# Reading an antibody interface on an ArsR family regulator

The starting design is an antibody Fv that sits against a largely helical face of an ArsR family transcriptional regulator from Nocardioidaceae. Every structure and binding verdict here comes from computation, with no experiment behind it.

Target: MAYEALDCIGDPTRREILTLLRGGERSVRELTDELPVSQPAVSQHLKVLRGAGLVSSRTEGTRNLYRVDLDGLAGVRAWVDQFWDDALDSFVRYTEEKS

Starting design: VH: DVQLQESGPSLVKPSQTLSLTCSVTGDPSHSIHWSWIRKFPGNRLEYMGFVTLLNMKYYNPSLKSRISITRDTSKNQYYLDLNSVTTEDTATYYCANGRNDYWGQGTLVTVSA VL: DIVLTQSPATLSVTPGNSVSLSCRASQSIDDKLHWYQQKSHESPRLLIKYADELSSGIPSRFSGSGSGTDFTLSINSVETEDFGMYFCQQREEKPFTFGGGTKLEIK

In silico complex, binder last:
């Protein structure tokens, strides 16, 4: 559901993690390298993001590589898009009232 | 195909603020974080700090009261301000991405009366 | 801060021979050590990441090894383009710190 994902990305660190993952898969150490927080904190954020369906992981050797889960983000996108749909509906109503 | 270029004054007087700009081209992913590193005479490198795409920041504690790193996303530019400089801040200043695999060419800044 | 000590400070080598450069950390940094090359009038160039992973576009004559506190950059059959400065950098904890460098020069 979009609200679960929206609550999750309310945290600035989790938003930065998702932004970094746009550039490709990353391990916990690679994410920590570019964030001002500790590796245990990054690991906990990834657990929350995975639970919300916003990231997935795969094993490569001894490392887990994380990536954005686009299915999880689709609900967030749909929620944002409703604002444009509402604006269009208001404009249509306005033009019909003037006719 | 990311390119970085530093710009700013080459000479700054003691007690003034050193201000540099990093201009970035060729970054279509918009997922790269940007950092500043300086190299002193005698080949000593110092990591100064970074700013992320969503405006999280890290500053080296040795500089924390004097350093500010900011960004202007509309211009794809990143800025370094270092307050109250002394001759000990004379160095070549580099901007680089967060992984440090893309670097600008560097700009020498001399702090002298 | 984690201190990185590079040795030797200068290494003279005849092209075609192999060399090893040392970087020692003041505390364990696991495998979180990068190696950079910097030639005269150029910016640093990332060679090795995470102790032993060759960066994109770097010739295979470069290799890295080590973990914990002792790390080595090896250059097999040095070429004339390899002369310059070499720096190690730890990324275990912020601030990320660099070694003092090793100058590789022609013998």

Binder residues carry H: for the heavy chain or L: for the light chain, and target residues have no prefix. Numbering is sequential along each chain and follows no antibody convention.

On the heavy side, CDR-H2 gathers around Glu16 and lays H:Phe50 across Glu34, Leu35 and Pro36. On the light side, L:Asp31 and L:Glu53 form salt bridges with Arg29, while CDR-L3 meets Asp33. Each step alters the reference, meaning the best design so far, and is compared with it.

## Around Asp33, Arg26 and Glu30

Step 1 makes the substitution L:Arg91→Ser in CDR-L3, where the arginine rests against Asp33 and forms a salt bridge with it. Compared with the reference, the change is predicted to enhance affinity. Serine hydrogen-bonds to Asp33, and contacts appear elsewhere: H:Arg99 bonds to the Glu25 backbone, and L:Glu53 pairs with Arg63. A small polar side chain may let the whole Fv settle more comfortably. This design becomes the reference.

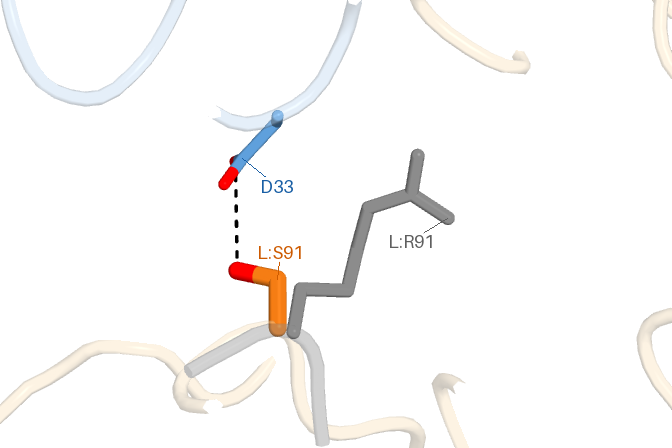
L:Arg91→Ser beside Asp33, with the old side chain in gray, the new one in orange and the target in blue. Here and below, any dashes link polar atoms that lie close in one sampled model; the discussion ignores those that don't recur across predictions.

In step 2, the binder is altered by H:Arg99→Tyr in CDR-H3. The arginine bonds to the Glu25 backbone but lies near Arg26, another positive charge. The modelled grip is greatly loosened, and no reliable pose emerges. Any relief from repulsion seems to be outweighed by losing arginine's reach and hydrogen bonding.

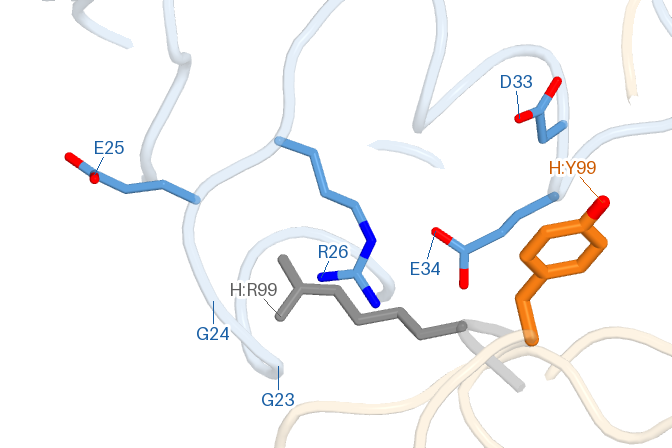
H:Arg99→Tyr, overlaid on the earlier design's pose near Glu25, Arg26 and Glu34.

Step 3 tries L:Lys49→Asp at a framework position that only grazes Glu30. When you put it into the binder, predicted affinity falls sharply. The complex cannot be placed with confidence, perhaps because the new carboxylate repels Glu30.

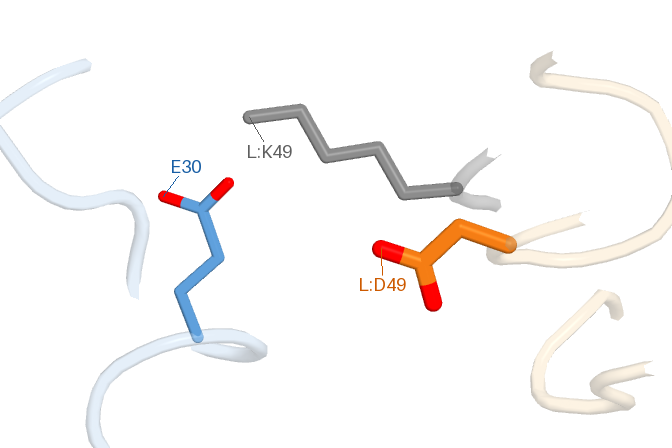
L:Lys49→Asp next to Glu30.

Step 4 makes H:Arg99→Glu, reversing the charge of the residue that bonds to the Glu25 backbone beside Arg26. Once it is introduced, the design is expected to bind much more weakly, and its pose is uncertain. Glutamate could in principle attract Arg26, but Glu25 and Glu34 are also nearby. Together with the tyrosine result, this suggests that the neighborhood suits a long, positive hydrogen-bond donor.

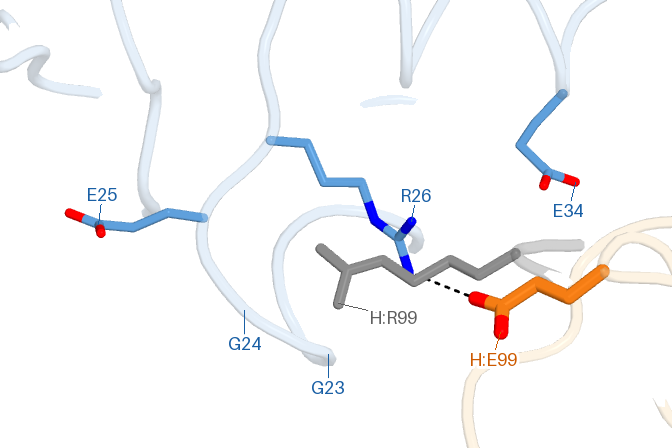
H:Arg99→Glu among Glu25, Arg26 and Glu34.

## The Glu16 and Arg29 patches

Step 5 introduces H:Thr52→Ser in CDR-H2, where threonine both presses against Glu16 and hydrogen-bonds to it. Against the reference, this is predicted to leave a poorer binder, with no dependable pose. Serine keeps the hydroxyl, so threonine's methyl group probably matters, either for packing or for aiming that hydroxyl.

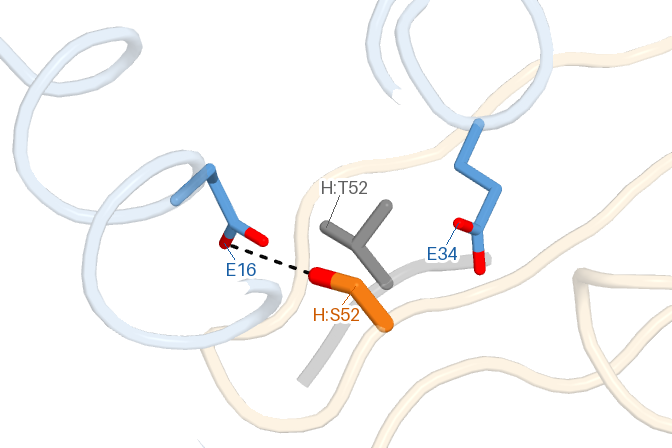
H:Thr52→Ser with Glu16 and Glu34.

Step 6 combines H:Leu54→Glu with L:His34→Thr. The leucine lies against Arg15 and Glu16, with a backbone hydrogen bond to the latter, while the CDR-L1 histidine just brushes Asp33. The prediction flags this pair as probably indistinguishable from the reference.

H:Glu54 keeps the leucine's contacts, reaches Pro12 and forms a salt bridge with Arg15, whereas L:Thr34 makes no lasting contact. Elsewhere, packing is gained at Arg22 and Glu34, but the links from H:Leu53 to Thr19, H:Arg99 to Glu25 and L:Glu53 to Arg63 disappear. The gains and losses may cancel, and neither substitution is kept.

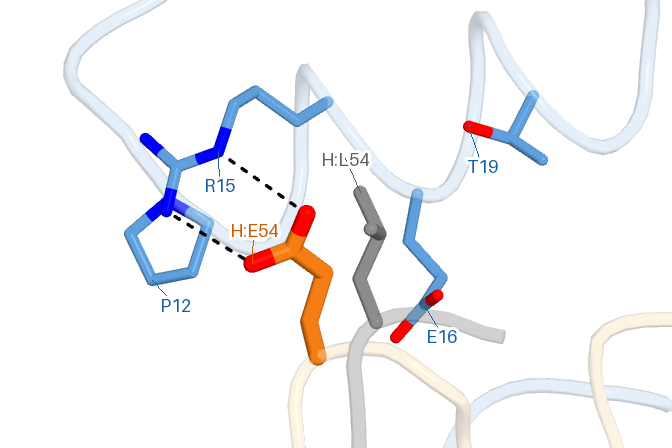
H:Leu54→Glu alongside Pro12, Arg15, Glu16 and Thr19.

Step 7 tests L:Glu53→Phe in CDR-L2, where the glutamate bridges to Arg29 and Arg63 despite sitting near the negative Glu30. The substitution is predicted to reduce affinity greatly. No trustworthy pose results, and the likely cost is the salt bridges, which a neutral ring cannot form.

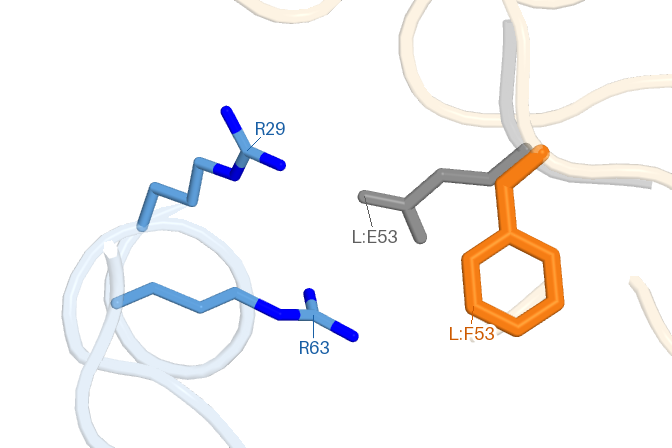
L:Glu53→Phe, overlaid on the earlier design's pose beside Arg29 and Arg63.

In step 8, the binder is altered by H:Gly98→Arg and L:Glu53→Met. The CDR-H3 glycine scarcely reaches Glu34, and the glutamate pairs with Arg29 and Arg63. The computed grip is much looser, and the binding geometry is unresolved. Lost charge pairing or crowding by the new arginine could each be responsible.

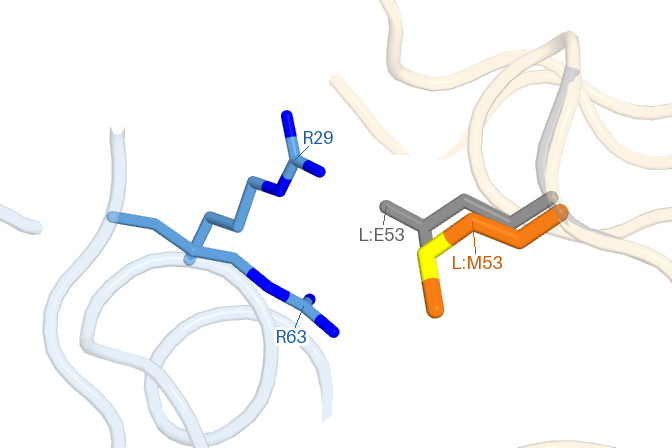
L:Glu53→Met, overlaid on the earlier design's pose with Arg29 and Arg63.

Step 9 pairs H:Leu54→Asn with L:Tyr50→Asp. The leucine contacts Arg15 and Glu16, while the CDR-L2 tyrosine covers Arg29 and Glu30 and hydrogen-bonds to Asp33. When you put both in, predicted affinity falls steeply and no clear pose remains. Both shrink the surface available for packing, and aspartate may also repel Glu30 and Asp33, but their effects cannot be separated.

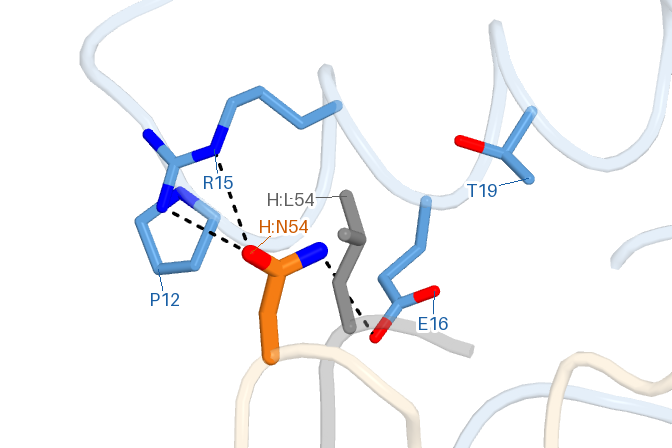
H:Leu54→Asn near Pro12, Arg15, Glu16 and Thr19.

Step 10 makes H:Thr52→Tyr and L:Glu53→Trp, replacing a hydrogen-bond partner of Glu16 and the acid that pairs with Arg29 and Arg63. Once they are introduced, the design becomes a far weaker binder in the prediction, with no convincing placement. Either large ring could disrupt a site suited to a smaller polar group.

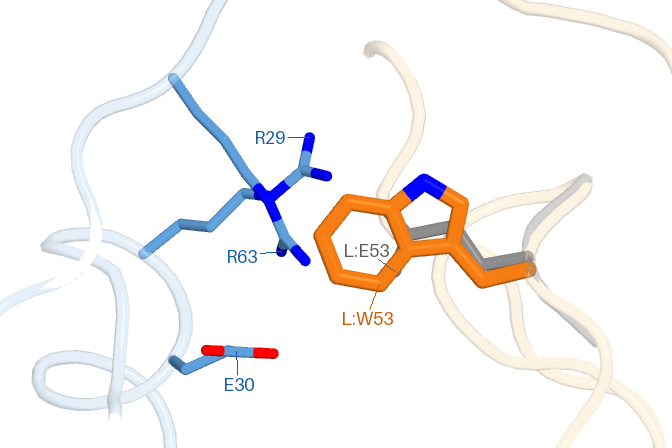
L:Glu53→Trp, overlaid on the earlier design's pose near Arg29, Glu30 and Arg63.

Step 11 brings together H:Gly98→Glu and L:Asp31→Pro. The glycine lightly brushes Glu34, and the CDR-L1 aspartate forms a salt bridge with Arg29. Against the reference, the pair is predicted to leave a much poorer binder. Without a reliable structure, repulsion from Glu34 and loss of the salt bridge are both plausible causes. The reference still carries only L:Arg91→Ser.

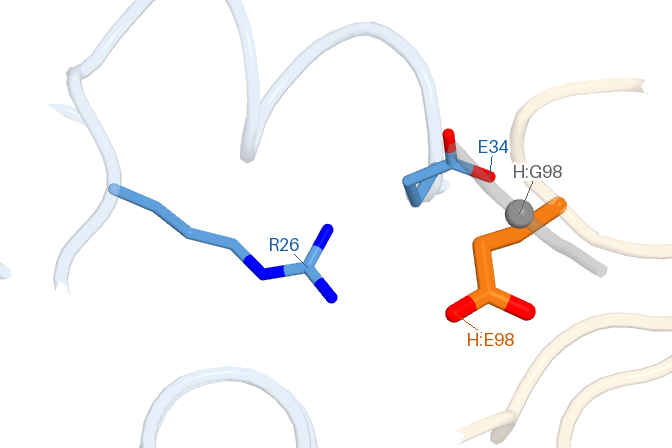
H:Gly98→Glu with Arg26 and Glu34.

## The helix face at Thr19

Step 12 introduces H:Ser31→Pro in CDR-H1 and H:Leu53→Pro in CDR-H2. The serine has no consistent target contact, and the leucine leans on Thr19. The prediction flags this pair as probably much tighter than the reference.

H:Pro31 now lies against Thr19 and Arg22, and H:Pro53 against Thr19 and Leu20. H:His30 also meets Arg22, and H:Met56 gains a backbone hydrogen bond to Glu16. In exchange, H:Ile32 leaves Thr19 and Leu20, and H:His33 loses a hydrogen bond to the Glu34 backbone. The compact rings may fit the helix while stiffening their loops, though neither can be credited alone. Both enter the reference.

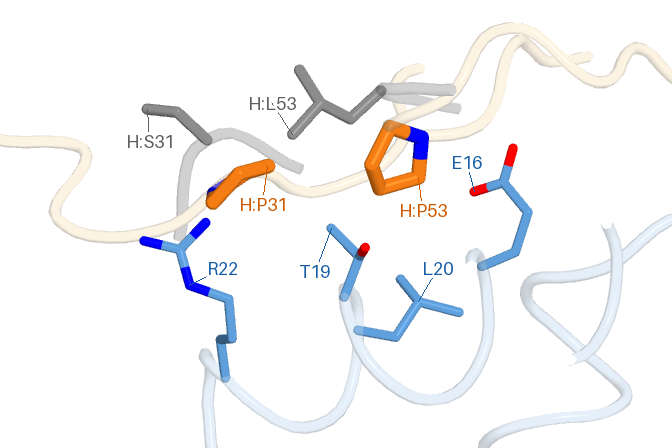
H:Leu53→Pro and H:Ser31→Pro with Glu16, Thr19, Leu20 and Arg22.

## The stretch from Arg29 to Pro36

Step 13 makes L:Tyr50→Ser, at the residue that covers Arg29 and Glu30 and bonds to Asp33. Compared with the reference, it is predicted to reduce affinity. Serine holds no steady contact, L:Glu53 loses its salt bridges, and L:Lys32 loses its hydrogen bond to Gln39. New salt bridges from L:Asp30 to Arg29 and from H:Arg99 to Glu34 apparently do not compensate. The tyrosine may help position its neighbors as well as making its own contacts.

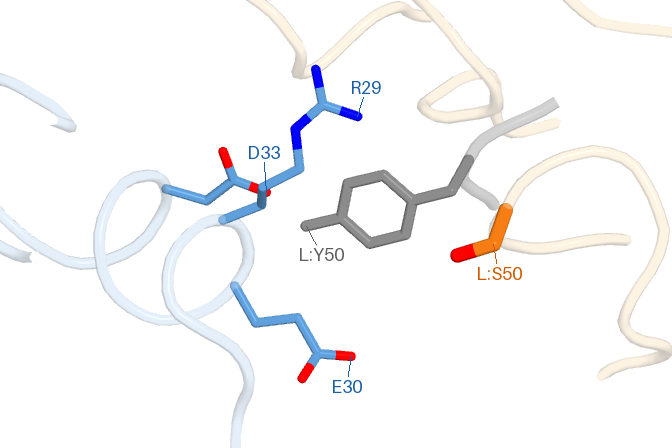
L:Tyr50→Ser beside Arg29, Glu30 and Asp33.

In step 14, the binder is altered by H:Phe50→Ala, at the ring spanning Glu34, Leu35 and Pro36. Its predicted grip is loosened considerably. Alanine makes no persistent contact, probably because a methyl group is too short to reach the surface that the ring covers.

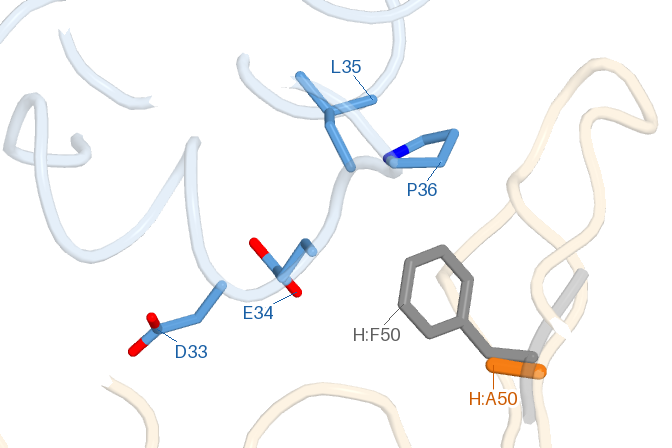
H:Phe50→Ala with Asp33, Glu34, Leu35 and Pro36.

Step 15 combines L:Asp31→Glu with L:Ser91→Tyr. The aspartate pairs with Arg29, and the serine hydrogen-bonds to Asp33. When you put these into the binder, computed affinity falls a long way.

L:Glu31 loses the salt bridge despite keeping its charge, and L:Tyr91 touches Asp33 without the hydrogen bond. H:Arg99 gains a bridge to Glu34 and L:Lys32 meets Arg29, but H:His30 leaves Arg22 and L:Glu53 leaves Arg63. Extra length or bulk may shift the fit, though the blame cannot be assigned to either substitution.

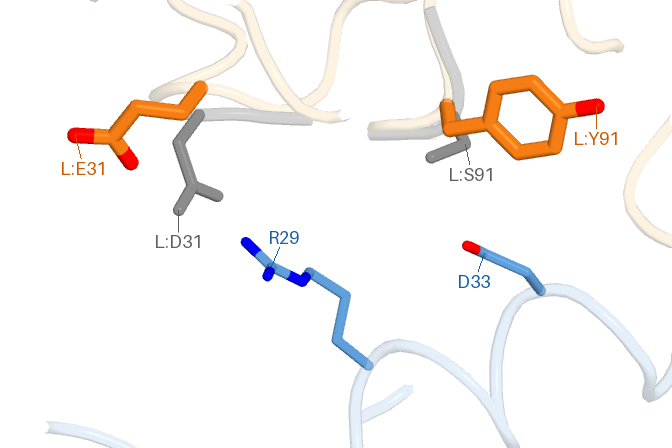
L:Ser91→Tyr and L:Asp31→Glu with Arg29 and Asp33.

## Along CDR-H2 and CDR-H1

Step 16 tries H:Leu54→Phe. In the current reference, the leucine touches Arg15, Glu16 and Thr19 and has a backbone hydrogen bond to Glu16. Once the ring is introduced, the design is expected to be a much weaker binder. Phenylalanine keeps all those contacts, and only the packing of H:Pro31 against Arg22 is lost. The contacts do not explain so large a drop.

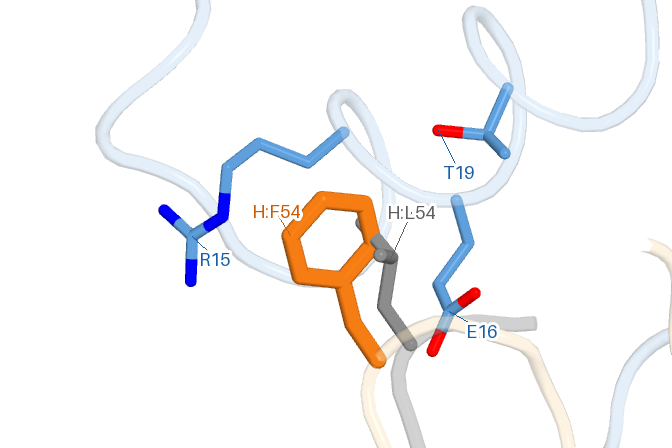
H:Leu54→Phe beside Arg15, Glu16 and Thr19.

Step 17 makes H:His33→Thr in CDR-H1, where histidine rests on Glu34. Against the reference, this is predicted to give a better binder. Threonine keeps that packing and restores the hydrogen bond to the Glu34 backbone lost in step 12, while H:Thr52 gains contact with Leu35. A shorter hydrogen-bond donor may suit the proline-containing loops better. The substitution is carried forward.

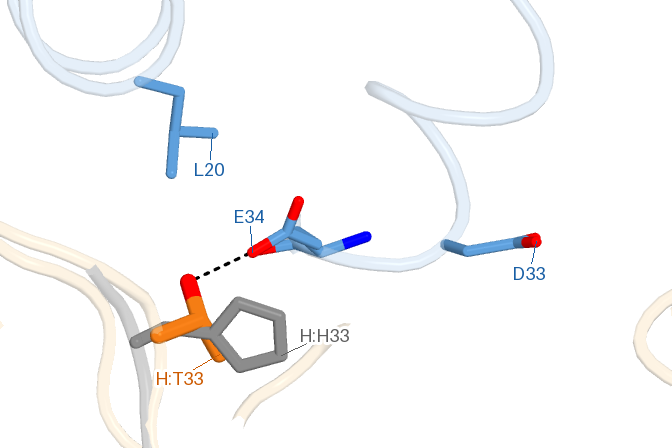
H:His33→Thr with Leu20, Asp33 and Glu34.

Step 18 tests H:Ser29→Gly, at a CDR-H1 position with no regular target contact. The prediction flags it as probably indistinguishable from the reference. Glycine makes no steady contact either, which may explain the tolerance, although H:Met56 loses touch with Pro12 and Thr13. The serine stays.

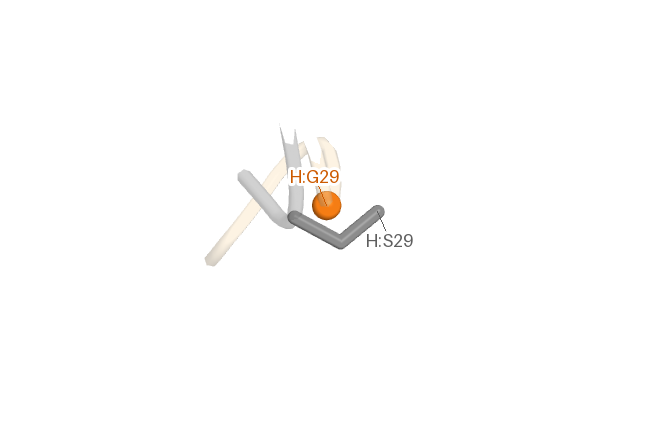
H:Ser29→Gly, with no target residue close enough to be drawn.

## The whole interface

The best design overall is the one from step 17, carrying L:Arg91→Ser, H:Ser31→Pro, H:Leu53→Pro and H:His33→Thr. It is predicted to bind far better than the starting design, and its interface is modelled with confidence.

Final design: VH: DVQLQESGPSLVKPSQTLSLTCSVTGDPSHPITWSWIRKFPGNRLEYMGFVTPLNMKYYNPSLKSRISITRDTSKNQYYLDLNSVTTEDTATYYCANGRNDYWGQGTLVTVSA VL: DIVLTQSPATLSVTPGNSVSLSCRASQSIDDKLHWYQQKSHESPRLLIKYADELSSGIPSRFSGSGSGTDFTLSINSVETEDFGMYFCQQSEEKPFTFGGGTKLEIK

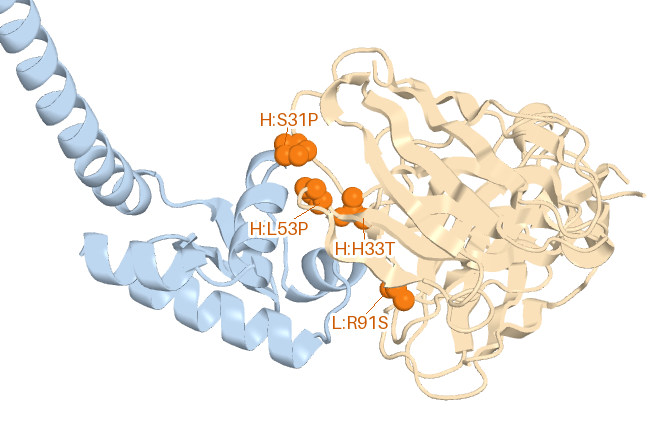
The final complex, with the target in pale blue, the binder in pale orange and the side chains that differ from the start as orange spheres.

On the heavy chain, the predictions favor compact residues against the target's helices: prolines at H:31 and H:53, tested only together, around Thr19, and threonines at H:33 and H:52 to hydrogen-bond with the Glu34 backbone and with Glu16. They also favor the broad ring of H:Phe50 over Glu34 to Pro36. H:Arg99 is preferred to both tyrosine and glutamate, although its contacts in the final model do not show why.

On the light chain, they favor the acids L:Asp31 and L:Glu53 facing Arg29, with the latter also reaching Arg63, though L:Asp31 is only ever changed alongside another residue. L:Tyr50 supplies an aromatic surface and a hydrogen bond, and a small polar residue at L:91 suits Asp33.

The predictions argue against trimming the ring at H:50 or L:50, placing phenylalanine at H:54, making L:53 hydrophobic, or putting an acid at L:49 beside Glu30. Above all, they favor judging a charge by its whole neighborhood, since giving up one salt bridge can improve the modelled fit and adding another need not.